# Editing a nanobody against an AraC/XylS-type helix-turn-helix protein

The target is an HTH araC/xylS-type domain-containing protein from an Acidobacteriota bacterium.

Target sequence, possibly one domain of the protein: MDHRVEITIRSMTERMAEPLRMPGLADDVRLSPSRLSHLFIRETGVSPVRYLRMVRLGRAARLLDETVLSVKEVMAVVGCTDPSHFSRDFRRLHGAGPRAYRRRCRGPGRQTASAA

Starting nanobody, numbered sequentially along the chain: QVQLVESGGGSAQPGGSLRLSCAVSGSFSDIMMAGWFRQAPGKQRELVARIMSREGETNYADSVKGRFTISRDNGWNTVYLQSNSLKPEDSAVYYCNVLVYDINSDLPKHYWGQGTQVTVSS

The two are predicted to dock like this:
């Protein structure tokens, strides 16, 4: 994987709660936003914006599973600001809305999904 | 870690079909997305098809839309690319990719196969 894409992914994971913008991400690796976007899609198969969303939703699922934070508090920790977009995107990625996901993970017969 | 092994490549005539398979093995908590990429000699690698995890949303490159279909089994043990109506311009090495969420590192990780050659005669 291109080193500049790796740096960008690291920034997304370390700074996900911040309002990360394409110009800032591209500047960190000395590319234009357009050039970073094309390079990132070539290397990963998704745009930087969609990738960041996926990173945030992945962390959100862990927080819902392992903490007592409310959905609103989870959103704040991962840098998501729109509740309707968050819930829709979370369902698309994880197969259930945030509250339903939490109930599934905490049920009496909960199984750890550490392997396929 | 995850290992990907592509198979099903080979030679085809124009208008023919090939079914590419990507066997997914190893330990992972959640597959977020799978995709097929291809690279022809002297060209950059390009996205061919992508399938998102739970809801099954798919996306295709314009050059293959209507001809190629990405799919997977229910357990994500295998990801497929059904490649119909093949053209000489489809000749390339095809790579499988998955994006997994690694719960131990709390990071997304990409895994790539070694590739399978598809050759469509002119």
């Amino acid at each position: 994987m291109d080193h500049r894409v790796e740096i960008t992914i690291r920034s997304m994971t370390e700074r996900m709660a911040e309002p990360l913008r394409m110009p800032g991400l591209a500047d960190d690796v000395r590319l234009s936003p357009s050039r970073l976007s094309h390079l990132f899609i070539r290397e990963t198969g998704v745009s930087p914006v969609r990738y960041l969303r996926m990173v945030r939703l992945g962390r959100a699922a862990r927080l819902l599973d392992e903490t007592v934070l409310s959905v609103k508090e989870v959103m704040a920790v991962v840098g998501c600001t729109d509740p309707s977009h968050f819930s829709r995107d979370f369902r698309r990625l994880h197969g259930a809305g945030p509250r339903a996901y939490r109930r599934r993970c905490r049920g009496p017969g909960r199984q750890t999904a550490s392997a396929a | 870690q995850v290992q990907l092994v592509e198979s099903g490549g080979g030679s085809a005539q124009p208008g023919g079909s090939l079914r590419l398979s990507c066997a997914v093995s190893g330990s992972f908590s959640d597959i977020m997305m799978a995709g097929w990429f291809r690279q022809a000699p002297g060209k950059q690698r390009e996205l061919v098809a992508r399938i998102m995890s739970r809801e099954g949303e798919t996306n295709y490159a314009d050059s293959v839309k209507g001809r190629f279909t990405i799919s997977r089994d229910n357990g994500w043990n295998t990801v497929y690319l059904q490649s119909n109506s093949l053209k000489p311009e489809d000749s390339a090495v095809y790579y499988c990719n998955v994006l997994v969420y690694d719960i131990n590192s709390d990071l997304p990780k990409h895994y790539w196969g070694q590739g399978t050659q598809v050759t469509v005669s002119s």

Every structure and binding effect described here is a computational prediction, not a measurement.

## I103→Y

We begin in the binder's CDR3 with I103→Y, which is predicted to be neutral. The isoleucine only grazes target R62. Tyrosine rests against that arginine and adds a backbone hydrogen bond, yet these contacts bring no gain. The starting sequence remains our working design.

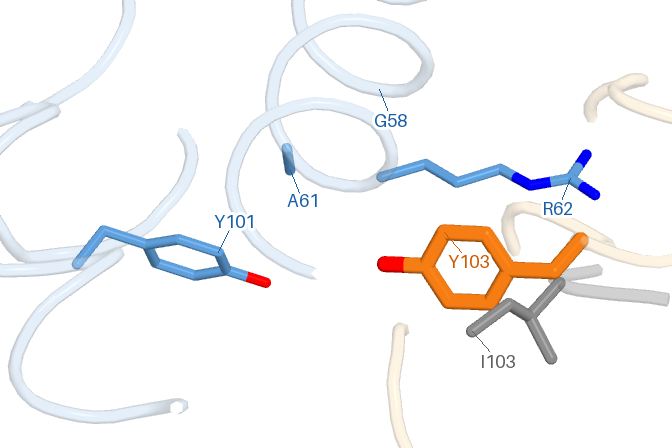
I103→Y near target G58 and R62, with the old side chain gray, the new one orange and target residues blue. Here and below, any dashes link polar atoms that lie close in one sampled model; a bond that most other predictions lack is treated as absent in the text.

## E57→W, Y101→A and H110→Y

Together, E57→W, Y101→A and H110→Y are predicted to be strongly deleterious. Originally, CDR2's E57 forms a salt bridge with target R50. In CDR3, Y101 lies on target G58, while H110 contacts target M1, T44 and Y51, hydrogen-bonding to the last. The variant cannot be placed reliably, so we can't say which edit matters, and we keep none.

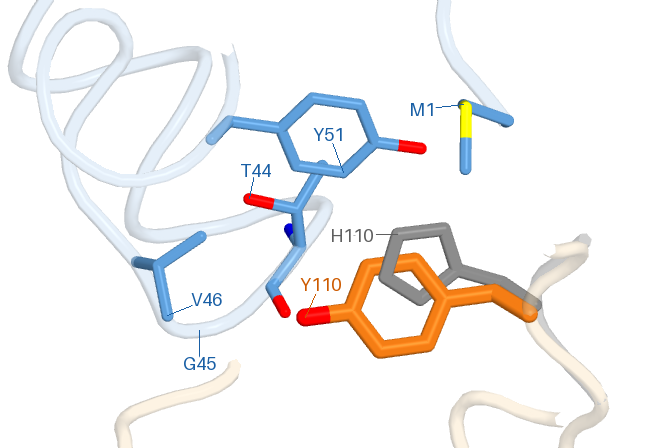
H110→Y near target M1, T44 and Y51, with the variant laid onto the earlier pose.

## S29→P, L107→I and P108→A

With S29→P, L107→I and P108→A, predicted binding is unchanged. CDR1 position 29 loses a faint touch on target A113. In CDR3, isoleucine meets target T13 as leucine does, while alanine barely reaches target T13 and V55, where proline sits snugly. The looser fit seems tolerated, but the working design stays.

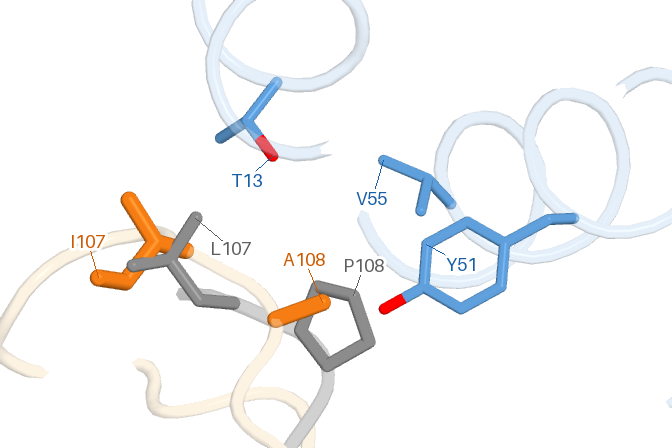
P108→A and L107→I beside target T13, Y51 and V55.

## F28→V and I103→D

The design with F28→V and I103→D scores about level with the working design. Valine gives up phenylalanine's marginal contact with target A113. Aspartate might seem a natural partner for target R62, but it makes only a backbone hydrogen bond, with no salt bridge. Neither edit is kept.

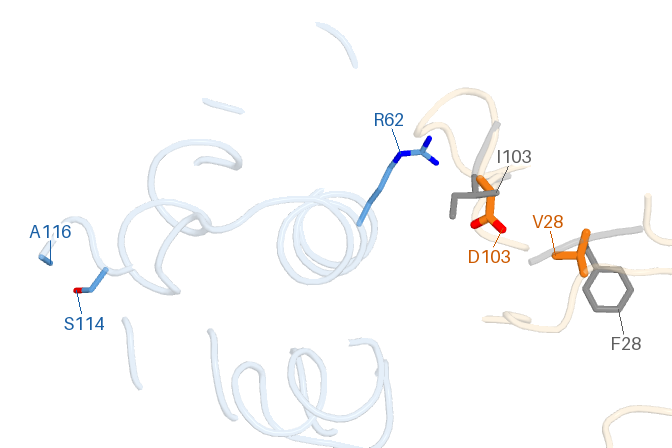
I103→D and F28→V with target R62, S114 and A116.

## Y101→F

The predicted effect of Y101→F is neutral. Phenylalanine still covers target G58 and also reaches V55. A glycine in a helix leaves room for a flat ring, and here the hydroxyl appears dispensable. We stay with tyrosine.

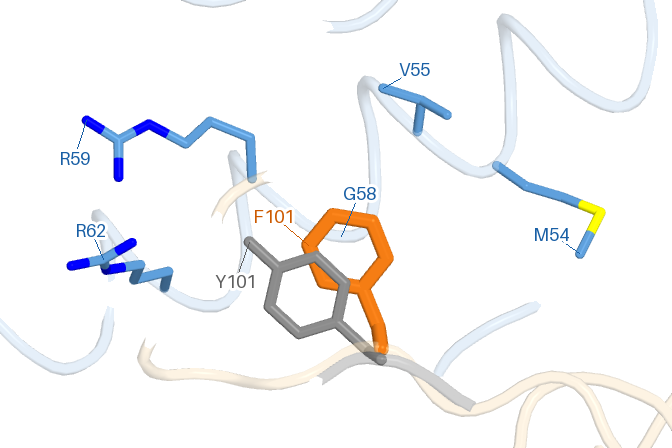
Y101→F near target V55 and G58.

## L99→K

Next comes L99→K in CDR3, and this design is expected to be a weaker binder. Leucine nestles against target Y51 and M54, whereas the lysine variant has no dependable pose. Putting a charge against that hydrophobic patch is the likely cost. Leucine stays.

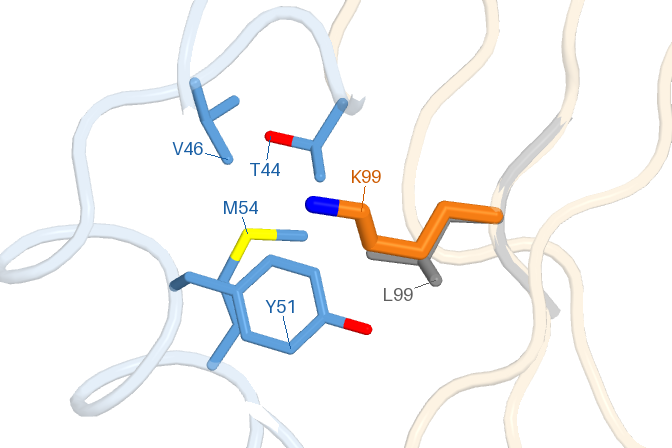
L99→K near target Y51 and M54, with the variant laid onto the earlier pose.

## S29→Y and M52→I

With S29→Y and M52→I, predicted binding is greatly improved. Where serine only skims target A113, tyrosine lies against target R62 and hydrogen-bonds to E66. In CDR2, isoleucine keeps methionine's contact with target M54 and adds target R50. Both edits enlarge the interface, which plausibly explains the gain, though we cannot divide the credit. This becomes the working design.

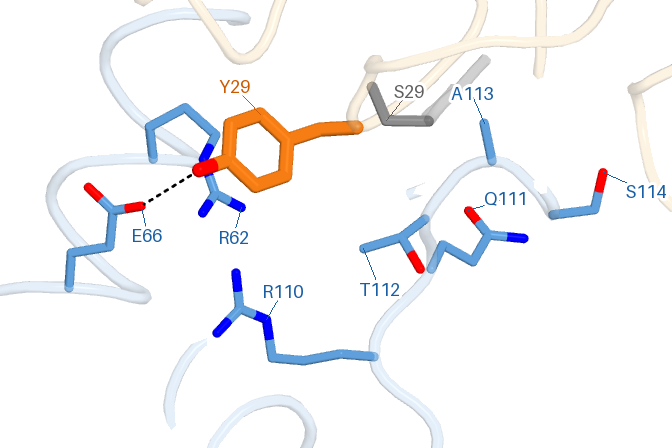
S29→Y near target R62, E66 and A113.

## H110→F

On its own, H110→F is predicted to be beneficial. Histidine at this stage touches target M1 and Y51 and hydrogen-bonds to Y51. Phenylalanine gives up that bond but contacts target M1, I9, T44 and Y51, suggesting that this largely nonpolar site values hydrophobic coverage more. Meanwhile, the binder's R50 moves its hydrogen bond from the backbone of target G45 to that of T44. We carry F110 forward.

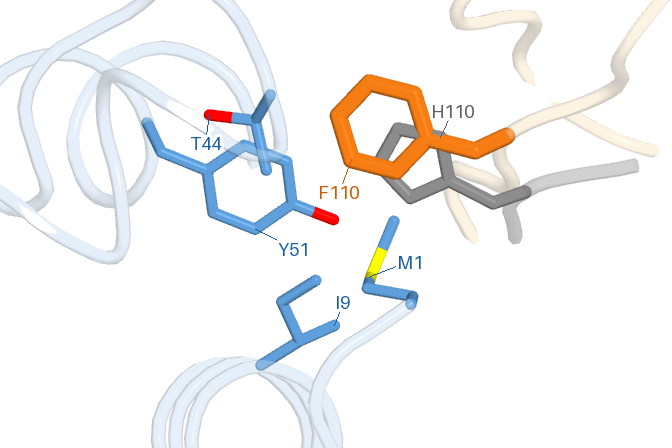
H110→F among target M1, I9, T44 and Y51.

## Y29→H and E55→R

The pair Y29→H and E55→R scores below the working design. Histidine retains the contact with target R62 and even adds a hydrogen bond. In CDR2, arginine still touches target R92 but lacks the backbone-to-backbone hydrogen bond that glutamate makes there. That loss, or a positive charge beside an arginine, may be responsible, though the smaller ring at 29 could also contribute. We drop both.

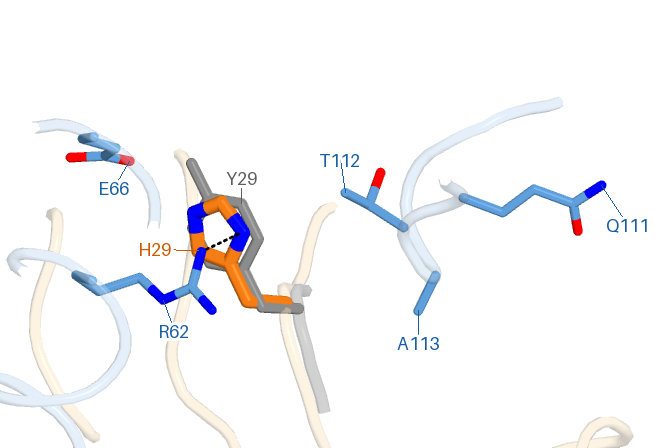
Y29→H near target R62 and E66.

## G26→Q and E55→Q

For G26→Q with E55→Q, the predicted effect is strongly negative. Position 26 loses its light touch on target S114 and A115. Q55 stays against target R92, again without the backbone hydrogen bond. The whole binder shifts, and its Y29 leaves target R62 while its S53 and R54 lose interactions with target L93. A new salt bridge from binder D106 to target R62 apparently cannot compensate. Neither edit is kept.

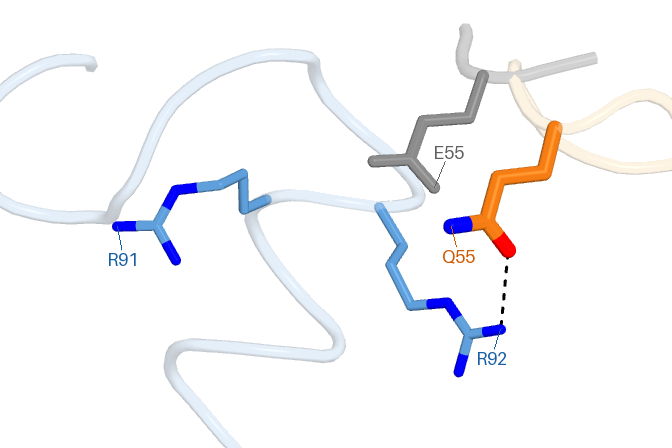
E55→Q beside target R91 and R92.

## M32→F

In CDR1, M32→F leaves predicted binding unchanged. Methionine contacts target M54 and L93, and phenylalanine adds G58 and H94, while CDR3 gains hydrogen bonds to target R59 and Y51. The contacts don't explain why nothing improves. The working design keeps methionine.

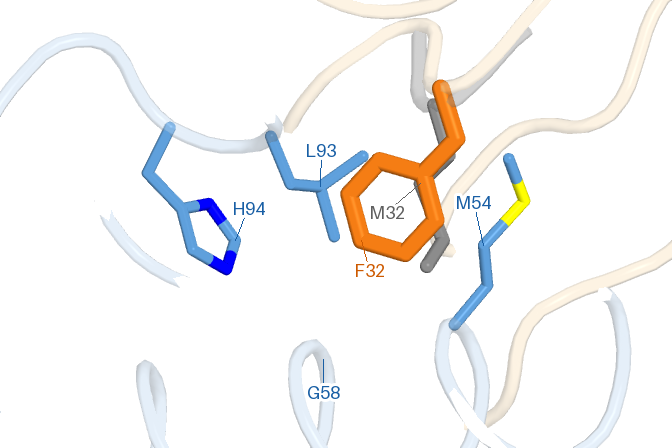
M32→F among target M54, G58, L93 and H94.

## S53→R and F110→D

The design carrying S53→R and F110→D is expected to be a much weaker binder. Serine hydrogen-bonds to the backbone of target R92 and touches L93, and phenylalanine fills the site around target I9 and Y51. No trustworthy pose emerges for the variant. A bulky cation beside R92 and a carboxylate in a nonpolar site are both plausible liabilities, and we discard both.

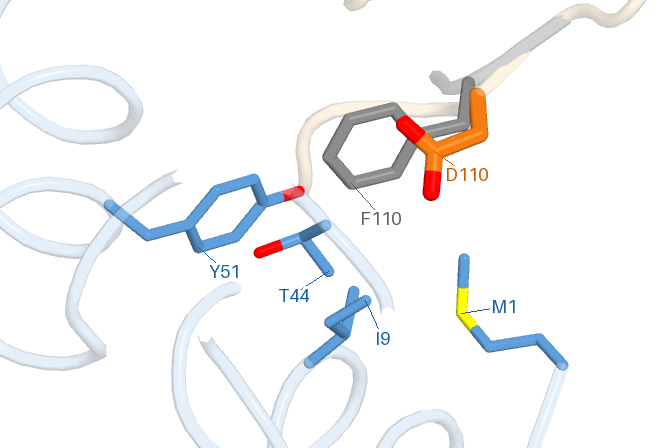
F110→D near target M1, I9, T44 and Y51, with the variant laid onto the earlier pose.

## I103→Y with Y29, I52 and F110 in place

Applied to the current working design, I103→Y is predicted to be deleterious. Isoleucine now rests on target T112, and tyrosine finds no lasting contact to replace that. The same edit is neutral in the starting design, so its effect evidently depends on the surrounding sequence. We keep isoleucine.

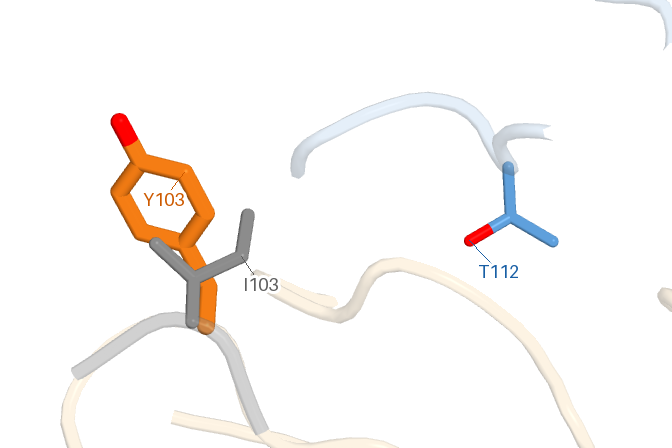
I103→Y near target T112.

## F28→I and Y101→K

With F28→I and Y101→K, predicted binding is sharply reduced. Position 28 loses only a glancing contact with target A113. Y101 by now spans target G58, R59 and R62. Lysine hydrogen-bonds to the G58 backbone, but loses R59 and brings a positive charge close to R62. CDR2 also loses backbone hydrogen bonds to target R92 and L93. Repulsion is a reasonable suspect, although lysine isn't tested alone. We keep neither edit.

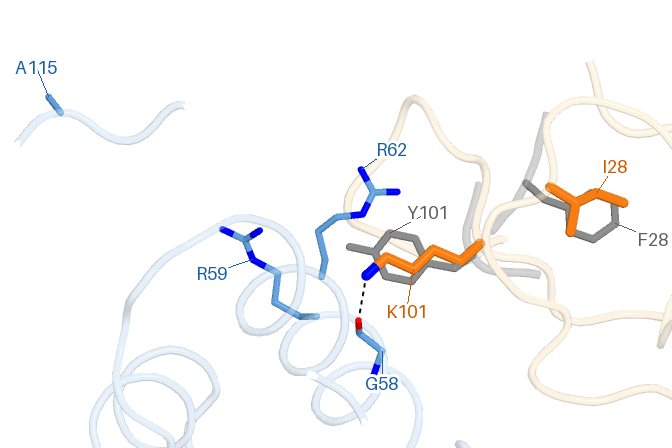
Y101→K and F28→I with target G58, R59, R62 and A115.

## L99→T and Y101→F

Combining L99→T and Y101→F gives a design that scores far below the working design. Threonine holds on to target M54 but loses Y51, and phenylalanine keeps G58 but loses R59 and R62. The binder also settles differently on the target. Since Y101→F alone is neutral earlier, we might suspect the smaller, more polar threonine, but the background has changed since then. Both are set aside.

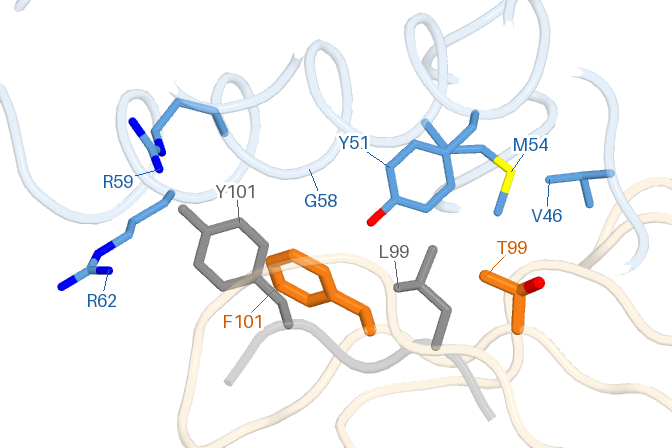
Y101→F and L99→T near target Y51, M54, G58, R59 and R62.

## P108→L

The single edit P108→L has a negative predicted effect. Proline contacts target V55, and leucine reaches both V55 and M54, so the contacts offer no explanation. Leucine may crowd the site or unsettle the loop, since the small alanine is tolerated in an earlier combination. Proline stays.

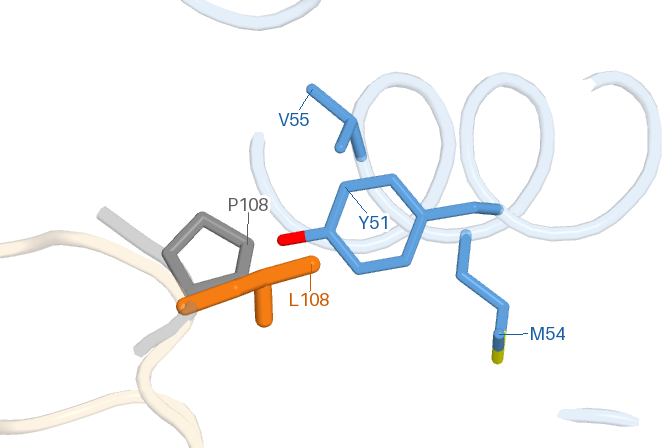
P108→L beside target Y51, M54 and V55.

## Y101→L

With Y101→L alone, predicted binding is reduced. Leucine retains target G58 and R62 but misses R59. A flat aromatic ring probably covers this stretch of helix and its arginines better than a branched side chain can. Tyrosine stays.

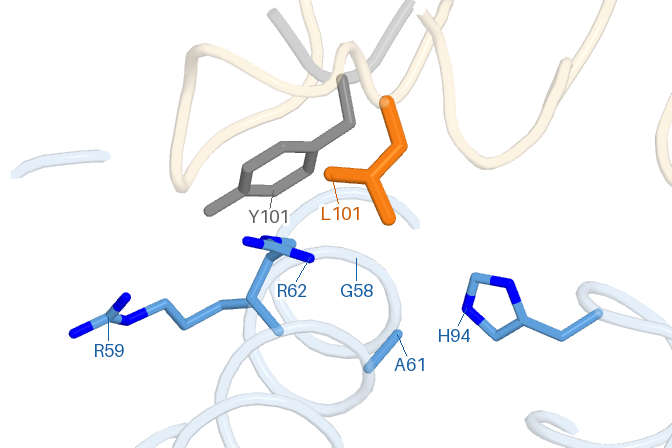
Y101→L near target G58, R59 and R62.

## M32→L, S53→G and E55→D

The design with M32→L, S53→G and E55→D is expected to be a stronger binder. Leucine keeps target L93 but lets go of M54. Glycine gives up serine's hydrogen bond and only brushes target R92 and L93. Aspartate preserves glutamate's backbone hydrogen bond to R92 and adds a salt bridge with it. That ion pair is the most visible gain, but no variant isolates it. All three edits enter the working design.

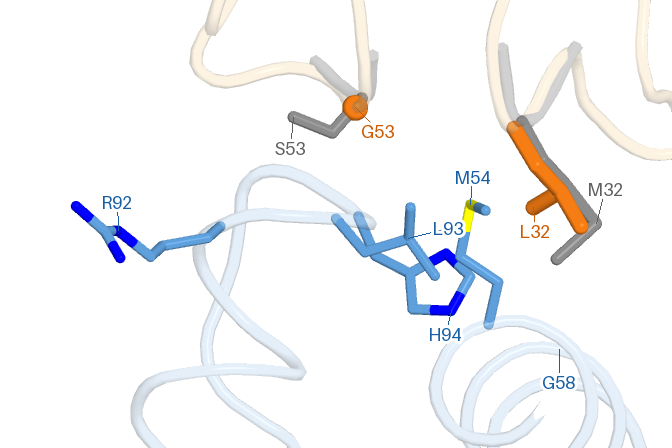
M32→L and S53→G near target M54, R92 and L93.

## G26→W, S27→F and F110→S

Taken together, G26→W, S27→F and F110→S are predicted to be highly deleterious. Tryptophan loses glycine's faint contacts with the target's tail, and F27, like the serine it replaces, scarcely meets it. S110 touches target T44 and hydrogen-bonds to its backbone, but abandons M1, I9 and Y51. The binder shifts, pulling its Y29 off target R62. Emptying the hydrophobic site likely contributes, and none of these edits is kept.

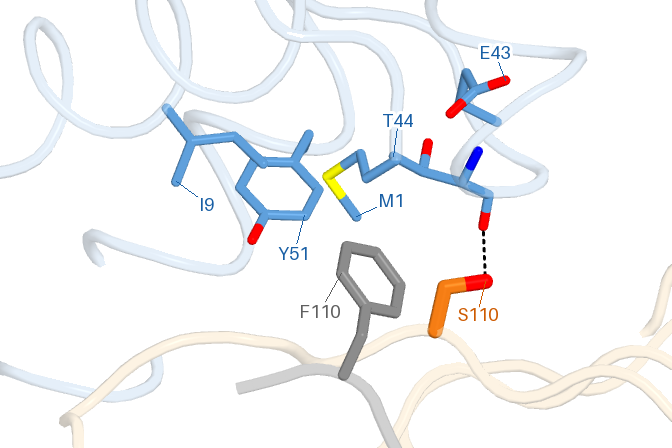
F110→S near target M1, I9, T44 and Y51.

## The resulting design

The best design carries S29→Y, M32→L, M52→I, S53→G, E55→D and H110→F. It scores far above the starting design, and its interface is predicted with confidence.

Final sequence: QVQLVESGGGSAQPGGSLRLSCAVSGSFYDILMAGWFRQAPGKQRELVARIIGRDGETNYADSVKGRFTISRDNGWNTVYLQSNSLKPEDSAVYYCNVLVYDINSDLPKFYWGQGTQVTVSS

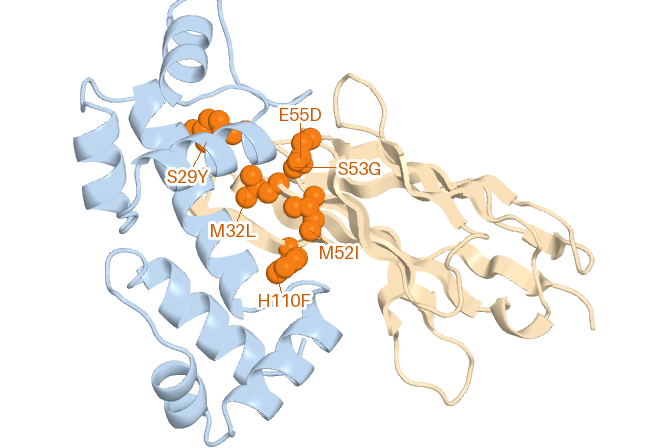
The final complex, with the target pale blue, the binder pale orange and side chains that differ from the start as orange spheres.

## What this target wants from a binder

The predictions favor hydrophobic side chains over the target's nonpolar surface. Binder F110 covers target M1, I9, T44 and Y51, and binder L99 covers target Y51 and M54. Binder M33, I52, L107 and P108 add further nonpolar contact. They also favor aromatic rings at binder 29 and 101, along the helix bearing target G58, R59 and R62.

Around these contacts, the favored design pairs charges: binder D55 with target R92, binder E57 with target R50, binder D106 with target R59, and framework R45 with target E43. CDR2 also keeps backbone hydrogen bonds to target R92 and L93.

The predictions argue against lysine at binder 99 and leucine at 101 or 108. Less certainly, because the edits come in groups, they disfavor threonine at 99, aspartate, serine or tyrosine at 110, loss of the acid at 55, and positive charges facing the target's arginines. Designs edited at binder 26 to 28, near the target's tail, show no predicted gain, and extra contacts alone are no guarantee of one.